Q: The target is an EthD domain-containing protein from Dothideomycetidae.

Target sequence: MAGLTVLYHKGTTLDMDHYLKVHIPLVEKLWGPYGMESAKVYKMDDDAAFCAQATLTWGSLDQIKKALAAPATKEIQDDVKKFADKEPIFIFGETLVSTGQEGAKSKI

Starting minibinder sequence: SKEEREKEILEEAEGFVRYYKMLATQPASLKQLEKNLKELEEDKEESLEEAKGSPEVRKIVEKLFDETIEEMKELIRKKQ

In silico complex, binder last:
């Protein structure tokens, strides 16, 4: 498993409606076939070093590499310009441990 | 067909190059840049092997990778 973290610099003007209602569904549509498993978006204090973050879970680092290389990624990158006025940072890493509870799902 | 295979080889090479060019725009330590360069060179060898039956495609693939390798080497030189 692996993770892609996207960090938006302090002071970035973000259109959160576009980000959450347009961009994230686009990312799921275009990167889902490449092994993207989940996405979480966090809003941070505007005074923090980064004002927002996305964390994307993937099956592997190789899947992240293939997704970022895909022609579809150009459409995702172009869409970022529609809701953010500064280019974010992308950070990749192999998952060393994953813990926690799935949501309150049935325990059939 | 040979034409479909050649298109696939070119698209894959372009994808590798797109990936490494994106990495070059991100903050990276010298160690990370050196690792990226090694992986880029390994991907070059793989793409050239896939293109060995198509001399014209092999030339295009080699040029794409070599331009990107030189860019990465320049970034490494600036950090030394």
């Amino acid at each position: 498993m692996a993770g892609l973290t996207v960090l938006y610099h302090k002071g970035t003007t973000l259109d959160m409606d576009h980000y959450l209602k347009v961009h994230i569904p686009l990312v799921e549509k275009l990167w889902g076939p490449y092994g993207m498993e989940s996405a979480k978006v966090y809003k941070m204090d505007d005074d923090a070093a980064f004002c927002a973050q996305a964390t994307l879970t993937w099956g592997s680092l190789d899947q992240i590499k293939k997704a970022l290389a895909a022609p579809a990624t150009k459409e995702i990158q172009d869409d970022v310009k529609k809701f953010a006025d500064k280019e974010p940072i992308f950070i990749f890493g192999e998952t060393l441990v994953s813990t926690g509870q799935e949501g309150a799902k049935s325990k059939i | 067909s040979k034409e479909e295979r050649e298109k696939e080889i070119l698209e894959e090479a372009e994808g590798f190059v797109r990936y490494y060019k994106m990495l070059a725009t991100q903050p990276a330590s010298l160690k990370q840049l050196e690792k990226n360069l090694k992986e880029l060179e390994e991907d070059k060898e793989e793409s050239l092997e896939e293109a060995k039956g198509s001399p014209e495609v092999r030339k295009i693939v080699e040029k794409l990778f070599d331009e990107t390798i030189e860019e990465m080497k320049e970034l490494i030189r600036k950090k030394q």

All structures and effects on binding here are computed predictions, not measurements.

The first variant changes tyrosine 19 to arginine and tyrosine 20 to phenylalanine in the binder's first helix. Neither tyrosine has assignable contacts, since the starting design has no reliable position on the target. What happens?

A: Predicted binding is essentially unchanged. The binder still cannot be placed with confidence, so the starting design remains the current lead.

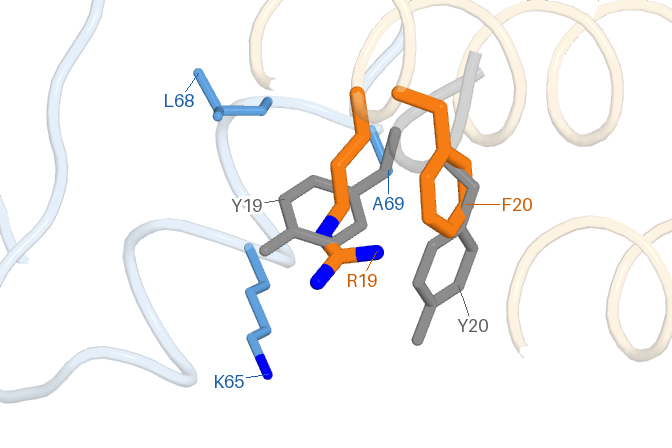
Tyrosine 19 to arginine and tyrosine 20 to phenylalanine, with old side chains in gray, new ones in orange, and target Lys65, Leu68 and Ala69 in blue. In every panel, a dashed line is a polar contact in that particular model; the text goes by what most predictions agree on, which may be fewer bonds.

Q: From that same unplaced start, what about phenylalanine 16 to tyrosine in the first helix and lysine 31 to arginine in the second?

A: Predicted binding is greatly improved, and this becomes the current lead. Binder Tyr16 lies against target Lys65 and Ala69, while binder Arg31 makes no lasting contact. That points toward the tyrosine, whose hydroxyl may suit a partly polar surface, but neither substitution is tested alone.

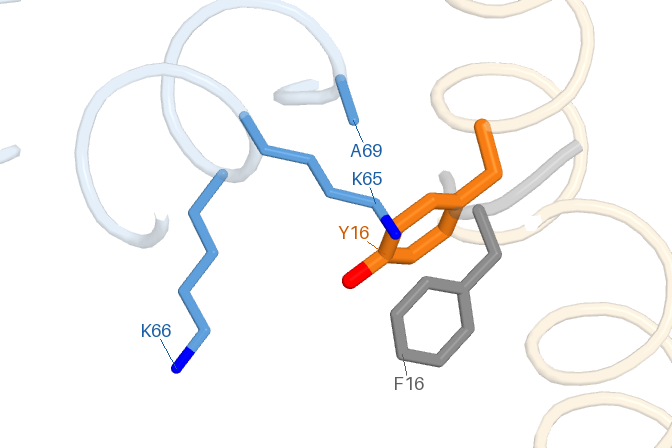
Phenylalanine 16 to tyrosine, beside target Lys65, Lys66 and Ala69.

Q: Next come tyrosine 20 to leucine, threonine 25 to glutamine and proline 27 to asparagine. In the first helix, Tyr20 hydrogen-bonds to target Lys65 and Thr25 grazes target Glu87; in the following loop, Pro27 rests on target Ile89. What is the effect?

A: Predicted binding is sharply reduced. Binder Gln25 bonds to the backbone of target Phe90, and binder Arg18 gains contacts, but Leu20 and Asn27 hold nothing steadily and Tyr16 loses its packing. The losses probably outweigh the gains.

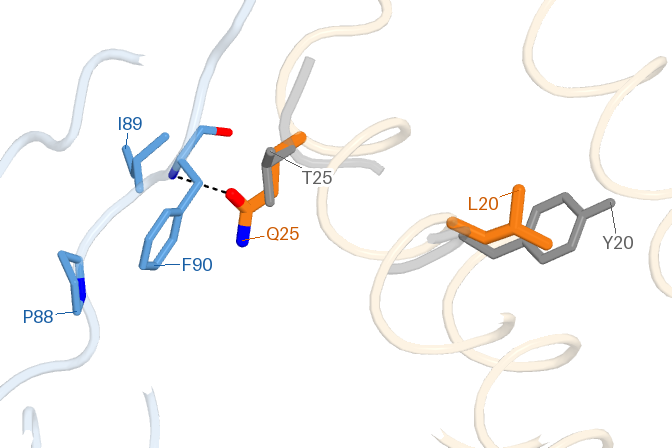
Threonine 25 to glutamine and tyrosine 20 to leucine, with the old binder overlaid on the new pose and target Pro88, Ile89 and Phe90.

Q: Binder Arg18, in the first helix, hydrogen-bonds to the target's Ala70 backbone and Gln77, and lies along its Lys74 and Gln77. Glu39, in the second, forms a salt bridge with target Lys65. What of arginine 18 to aspartate with glutamate 39 to valine?

A: The pair is predicted to weaken binding greatly, leaving no reliable placement. Aspartate likely lacks the reach for arginine's contacts, and valine cannot form a salt bridge.

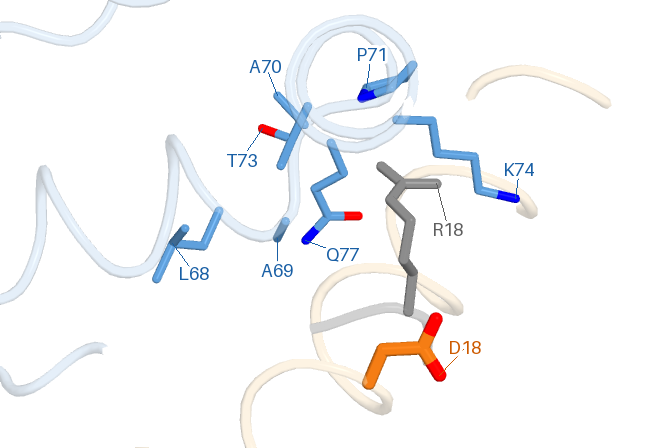
Arginine 18 to aspartate, with target Ala70, Lys74 and Gln77.

Q: And tyrosine 16 to glutamate with tyrosine 19 to valine? Both rings touch target Lys65 and Ala69, and Tyr19 also meets target Leu68.

A: Predicted binding is reduced. Glu16 has no stable partner, and Val19 keeps only target Leu68 and Ala69. Binder Tyr20 and Gln26 lose hydrogen bonds, although Arg18 gains some. Broad rings may cover this target helix better than smaller side chains do.

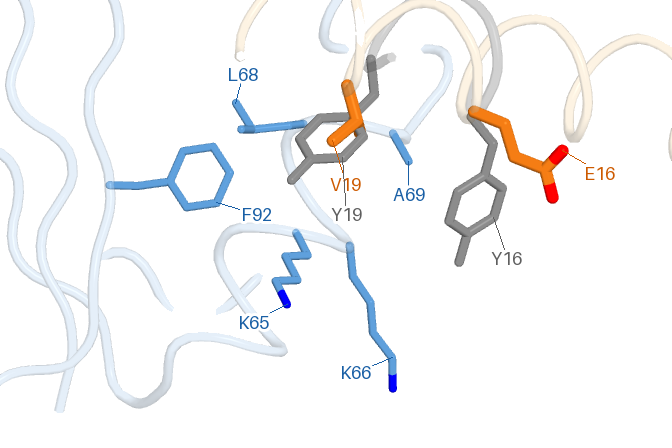
Tyrosine 19 to valine and tyrosine 16 to glutamate, near target Lys65, Leu68 and Ala69.

Q: What about lysine 2 to arginine and alanine 24 to glycine in the first helix, plus leucine 64 to lysine in the third? None of the old residues consistently touches the target.

A: Predicted binding is improved, and all three carry forward in the current lead. The new residues make no steady contact either. Binder Arg18 adds target Thr73 and the Leu68 backbone, and Tyr19 reaches target Phe92, while Tyr16 and Tyr19 leave target Ala69 and Gln26 loses its bond to target Phe90. These mixed shifts do not clearly explain the gain.

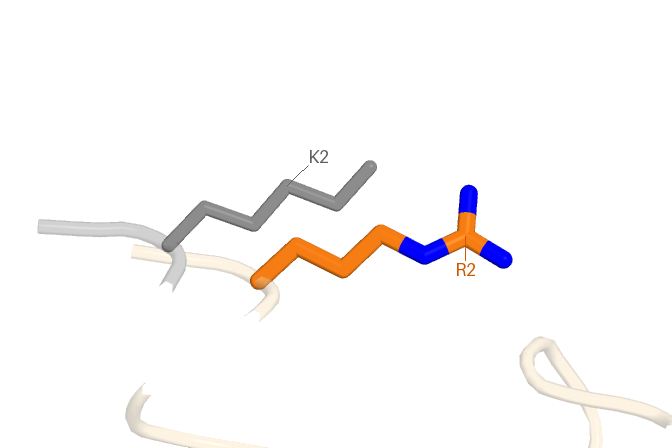
Lysine 2 to arginine, with no target residue near enough to draw.

Q: Binder Thr25 now bonds to the target's Phe90 backbone. Gln26, in the loop, touches target Ile91 and bonds to the Phe92 backbone, and Asp43, in the second helix, pairs with target Lys65. How do threonine 25 to glycine, glutamine 26 to methionine and aspartate 43 to leucine fare?

A: Predicted binding is greatly reduced, and the binder's position becomes uncertain. Removing these polar side chains plausibly loosens its hold on both the target's strand and its helix.

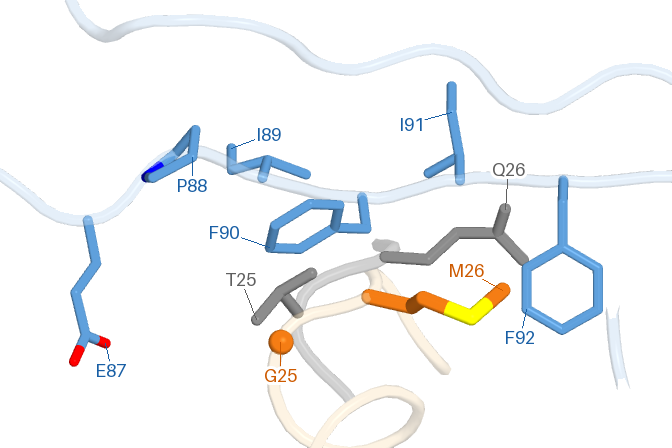
Glutamine 26 to methionine and threonine 25 to glycine, by target Phe90, Ile91 and Phe92.

Q: Consider glycine 15 to alanine, arginine 18 to serine and aspartate 43 to glycine. Gly15, in the first helix, brushes target Leu68 and Ala69. Arg18 bonds to the target backbone at Leu68, Ala69 and Ala70 and lies against Thr73, Lys74 and Gln77, while Asp43 has its salt bridge. What follows?

A: A large reduction in predicted binding, with no dependable pose. Serine probably cannot span arginine's site, and glycine has no charge to offer target Lys65. The alanine's share is unclear.

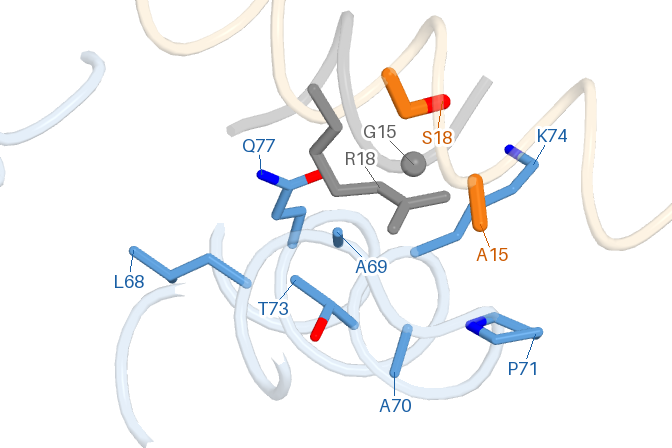
Arginine 18 to serine and glycine 15 to alanine, with target Leu68, Ala69 and Ala70.

Q: What about tyrosine 19 to arginine, glutamine 26 to asparagine and aspartate 43 to phenylalanine? Tyr19 sits against target Lys65, Leu68 and Phe92, Gln26 holds the target strand, and Asp43 pairs with that same lysine.

A: These are predicted to weaken binding severely, and no contacts can be trusted. Adding a positive charge near target Lys65 while removing a negative one may be unfavorable, and asparagine may fall short of the strand.

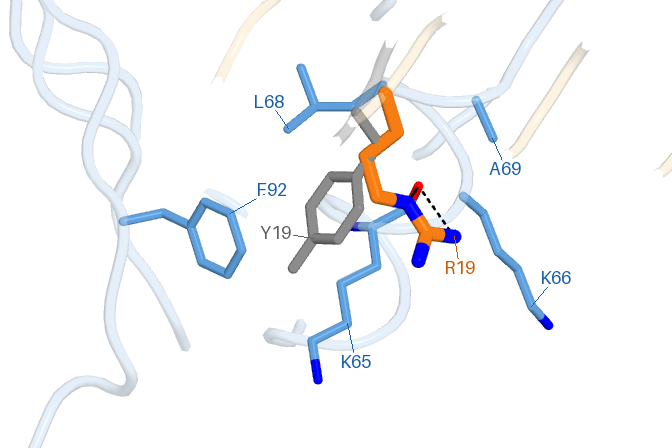
Tyrosine 19 to arginine, among target Lys65, Leu68 and Phe92.

Q: Suppose the substitutions are arginine 18 to methionine, tyrosine 19 to glutamine and glutamine 26 to tryptophan. Arg18 and Gln26 bond to target backbone, and Tyr19 spans target Leu68 and Phe92. What then?

A: Predicted binding is much reduced, with no settled placement. Methionine is long but lacks arginine's hydrogen-bond donors, which may matter alongside the lost ring at 19 and the added bulk at 26.

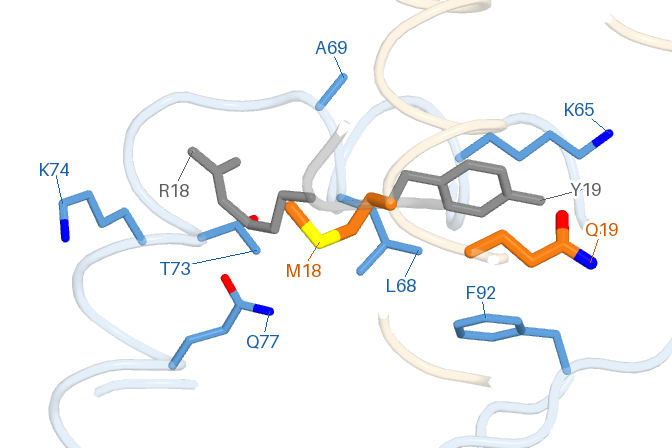
Arginine 18 to methionine and tyrosine 19 to glutamine, near target Leu68, Gln77 and Phe92.

Q: And arginine 18 to glutamine, tyrosine 20 to threonine and glutamine 26 to arginine? These replace the same two backbone partners and the tyrosine bonded to target Lys65.

A: Predicted binding is steeply reduced, and the pose is unresolved. All three replacements can form hydrogen bonds, which suggests that length and geometry matter as well as polarity.

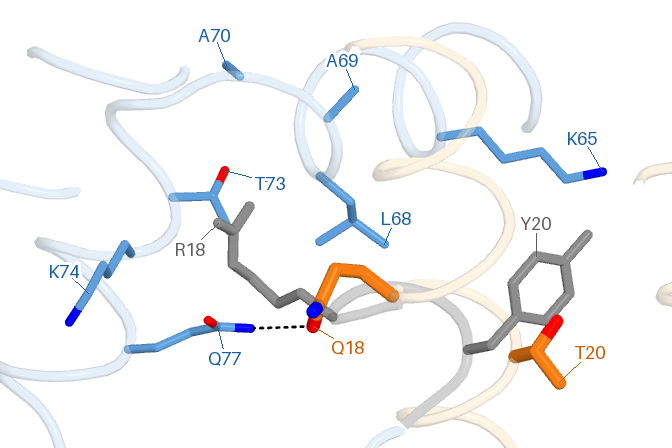
Arginine 18 to glutamine and tyrosine 20 to threonine, with target Lys65, Ala70 and Gln77.

Q: In the binder's first helix, Glu11 skims target Pro71 and Leu23 rests on target Phe92, whose backbone bonds to binder Gln26. What do glutamate 11 to aspartate, leucine 23 to lysine and glutamine 26 to glutamate do?

A: They are predicted to weaken binding. Asp11, Lys23 and Glu26 meet target Pro71, Phe92 and Ile91 respectively, and binder Thr25 adds packing with target Phe90, but the backbone bond from position 26 disappears. Glutamate's lack of an amide donor could be responsible, as could lysine's charge beside an aromatic ring.

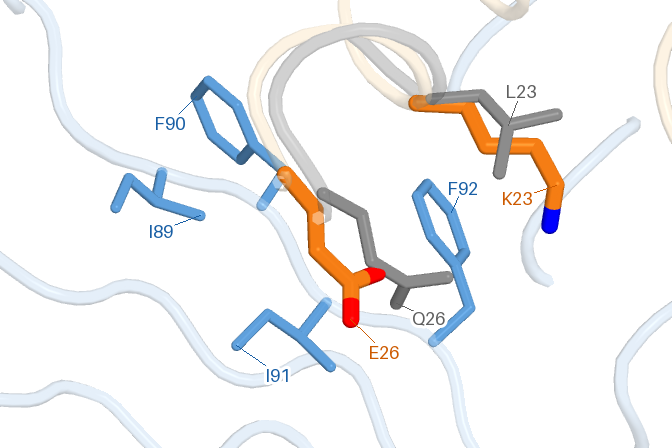
Glutamine 26 to glutamate and leucine 23 to lysine, beside target Ile91 and Phe92.

Q: Next are arginine 18 to phenylalanine, tyrosine 19 to glutamate and methionine 22 to tyrosine. All three old residues contact target Leu68, and Met22, in the first helix, also touches target Gln77 and Phe90. How does this compare?

A: Predicted binding is far weaker than the current lead's, with no credible pose. Phenylalanine cannot supply arginine's hydrogen bonds, glutamate puts charge on a hydrophobic patch, and tyrosine may fit less easily than flexible methionine. Any could contribute.

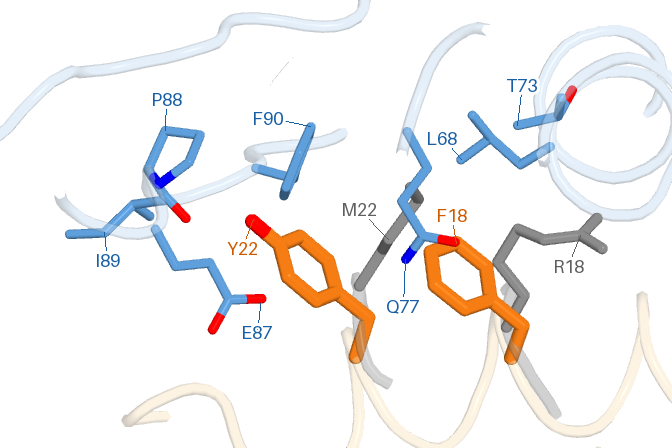
Arginine 18 to phenylalanine and methionine 22 to tyrosine, overlaid on the earlier design's pose with target Leu68, Gln77 and Phe90.

Q: What if arginine 18 to phenylalanine comes with leucine 23 to tryptophan and glutamine 26 to valine? Arg18 holds the target backbone around Ala69, and the other two contact target Phe92.

A: Predicted binding is again greatly reduced, and the binder cannot be placed reliably. Losing hydrogen-bonding side chains at both 18 and 26 is a likely cause, and tryptophan may crowd the strand.

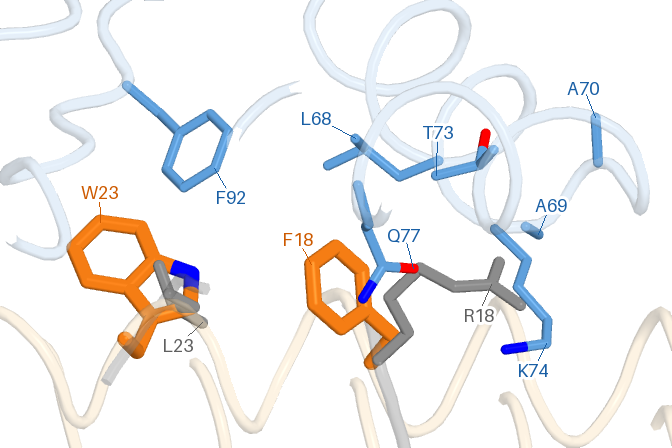
Arginine 18 to phenylalanine and leucine 23 to tryptophan, with target Ala69, Gln77 and Phe92.

Q: How about arginine 18 to glutamate, tyrosine 19 to glutamine and glutamine 26 to histidine? Arg18 and Tyr19 meet at target Leu68, and Tyr19 and Gln26 at target Phe92.

A: This variant is predicted to weaken binding markedly and has no trustworthy pose. Glutamate cannot donate hydrogen bonds to backbone carbonyls, a plausible cause that is inseparable from the other two substitutions.

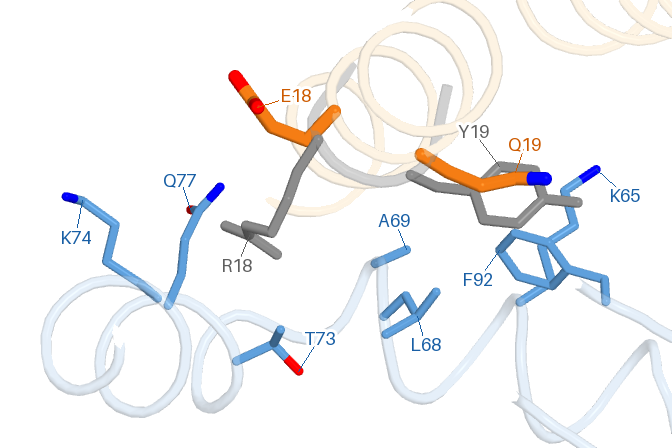
Arginine 18 to glutamate and tyrosine 19 to glutamine, superposed on the earlier design's pose with target Leu68, Lys74 and Phe92.

Q: Take glutamate 11 to leucine, leucine 23 to glutamate and aspartate 43 to phenylalanine. The old residues respectively graze the target's Pro71, lean on its Phe92 and pair with its Lys65. What results?

A: Predicted binding is heavily reduced, and placement is uncertain even with binder Arg18, Tyr19 and Gln26 intact. The lost salt bridge and a charge beside target Phe92 are reasonable suspects.

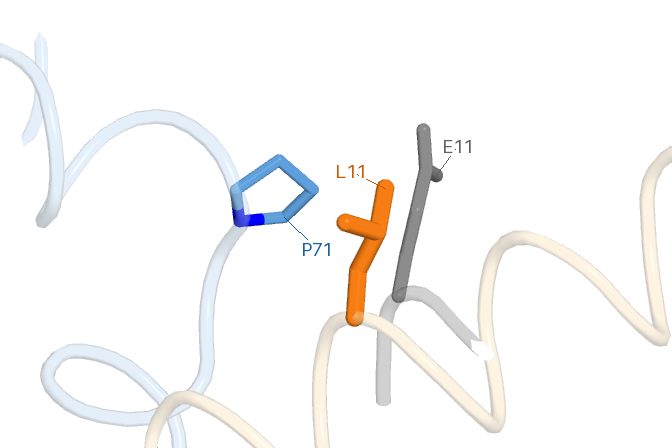
Glutamate 11 to leucine, beside target Pro71.

Q: And tyrosine 19 to phenylalanine with glutamine 26 to leucine? Tyr19 touches target Lys65, Leu68 and Phe92, and Gln26 engages target Ile91 and the Phe92 backbone.

A: Predicted binding is strongly reduced. Phe19 keeps the ring's contacts and adds target Ala69, whereas Leu26 only brushes target Ile89 and Phe90. Among other shifts, binder Arg18 and Met22 lose contacts with target Leu68, while Glu39 gains a salt bridge to target Lys65. The missing strand bond seems the likelier cause, though the tyrosine hydroxyl may also matter.

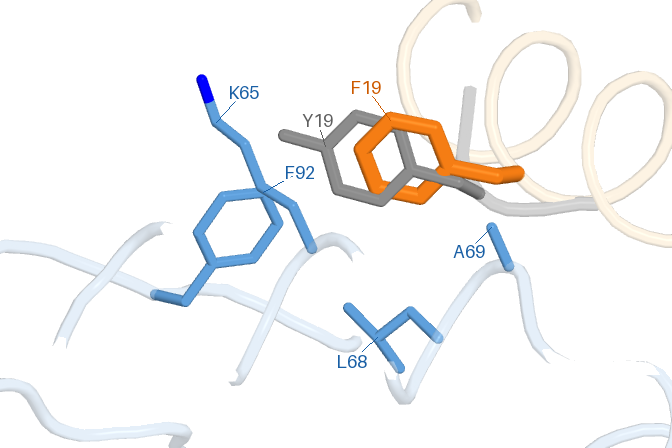
Tyrosine 19 to phenylalanine, among target Lys65, Leu68, Ala69 and Phe92.

Q: What about threonine 25 to serine, asparagine 36 to tyrosine and serine 54 to tyrosine? Thr25 bonds to the target's Phe90 backbone, while Asn36 in the second helix and Ser54 in a loop have no regular target partner.

A: Together they are predicted to strengthen binding, and the variant becomes the current lead. None of the new residues touches the target consistently. Binder Gln26 takes over the bond to target Phe90, and Tyr16 and Tyr19 regain target Ala69, though Tyr16 leaves target Lys65 and Arg18 leaves target Leu68 and Thr73. The binder may settle differently, but no single substitution can be credited.

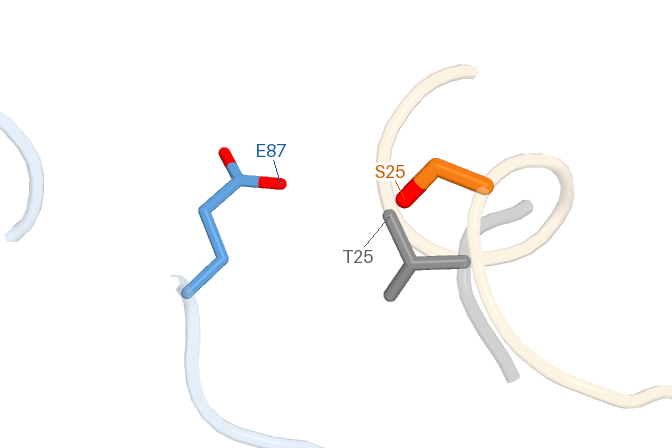
Threonine 25 to serine, with the old binder overlaid on the new pose and target Glu87.

Q: Binder Arg18 now bonds to the target's Ala70 backbone and lies along its Lys74 and Gln77, while binder Glu39 only just reaches target Lys65. What do arginine 18 to lysine and glutamate 39 to aspartate do?

A: Predicted binding is greatly reduced, although both charges are preserved. Lys18 instead touches target Leu68 and bonds to its backbone, Asp39 has no steady contact, and binder Tyr20 loses its bond to target Lys65. Arginine's broad guanidinium group may matter beyond its charge, though the shorter acid could contribute too.

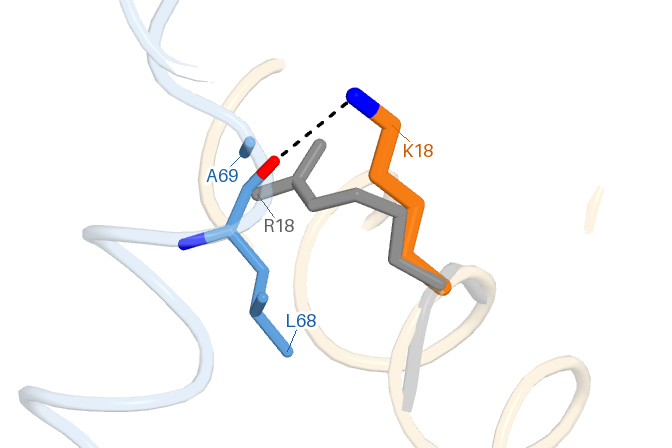
Arginine 18 to lysine, with the old binder superposed on the new pose and target Leu68 and Ala69.

Q: Which design comes out best overall?

A: The current lead, whose predicted binding is greatly improved over the start and whose interface is confidently modelled. It combines phenylalanine 16 to tyrosine, lysine 31 to arginine, lysine 2 to arginine, alanine 24 to glycine, leucine 64 to lysine, threonine 25 to serine, asparagine 36 to tyrosine and serine 54 to tyrosine.

Its sequence is: SREEREKEILEEAEGYVRYYKMLGSQPASLRQLEKYLKELEEDKEESLEEAKGYPEVRKIVEKKFDETIEEMKELIRKKQ

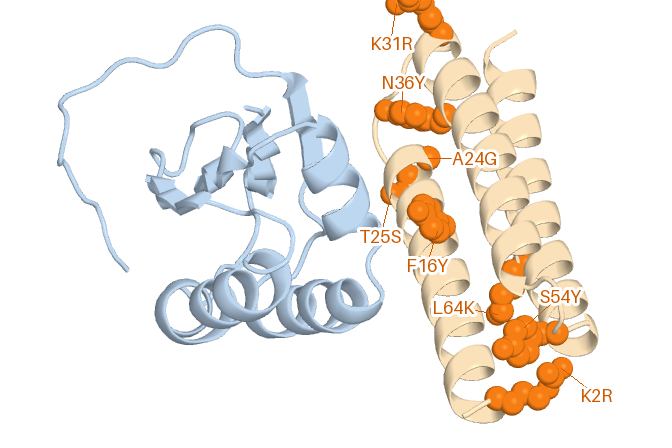
The whole final complex, with the target pale blue, the binder pale orange and side chains that differ from the start as orange spheres.

Q: What does this target want from a binder?

A: The predictions favor a first helix carrying aromatic and hydrophobic side chains: Tyr16 on target Ala69, Tyr19 across target Lys65, Leu68, Ala69 and Phe92, Met22 on target Phe90, and Leu23 on target Phe92. Around these they favor specific polar residues. Binder Arg18 bonds to the target's Ala70 backbone and lies along its Lys74 and Gln77, binder Gln26 bonds to the strand backbone, and binder Tyr20 and Asp43 engage target Lys65. Binder Glu11 adds packing against target Pro71.

They disfavor replacing Arg18 or Gln26, even with similar residues, removing the tyrosine rings or the acid at 43, and putting charge at 19 or 23. Because the substitutions come in groups, each preference is an inference. Positions without direct contacts also deserve attention, since two of the predicted improvements come from new residues that never steadily touch the target.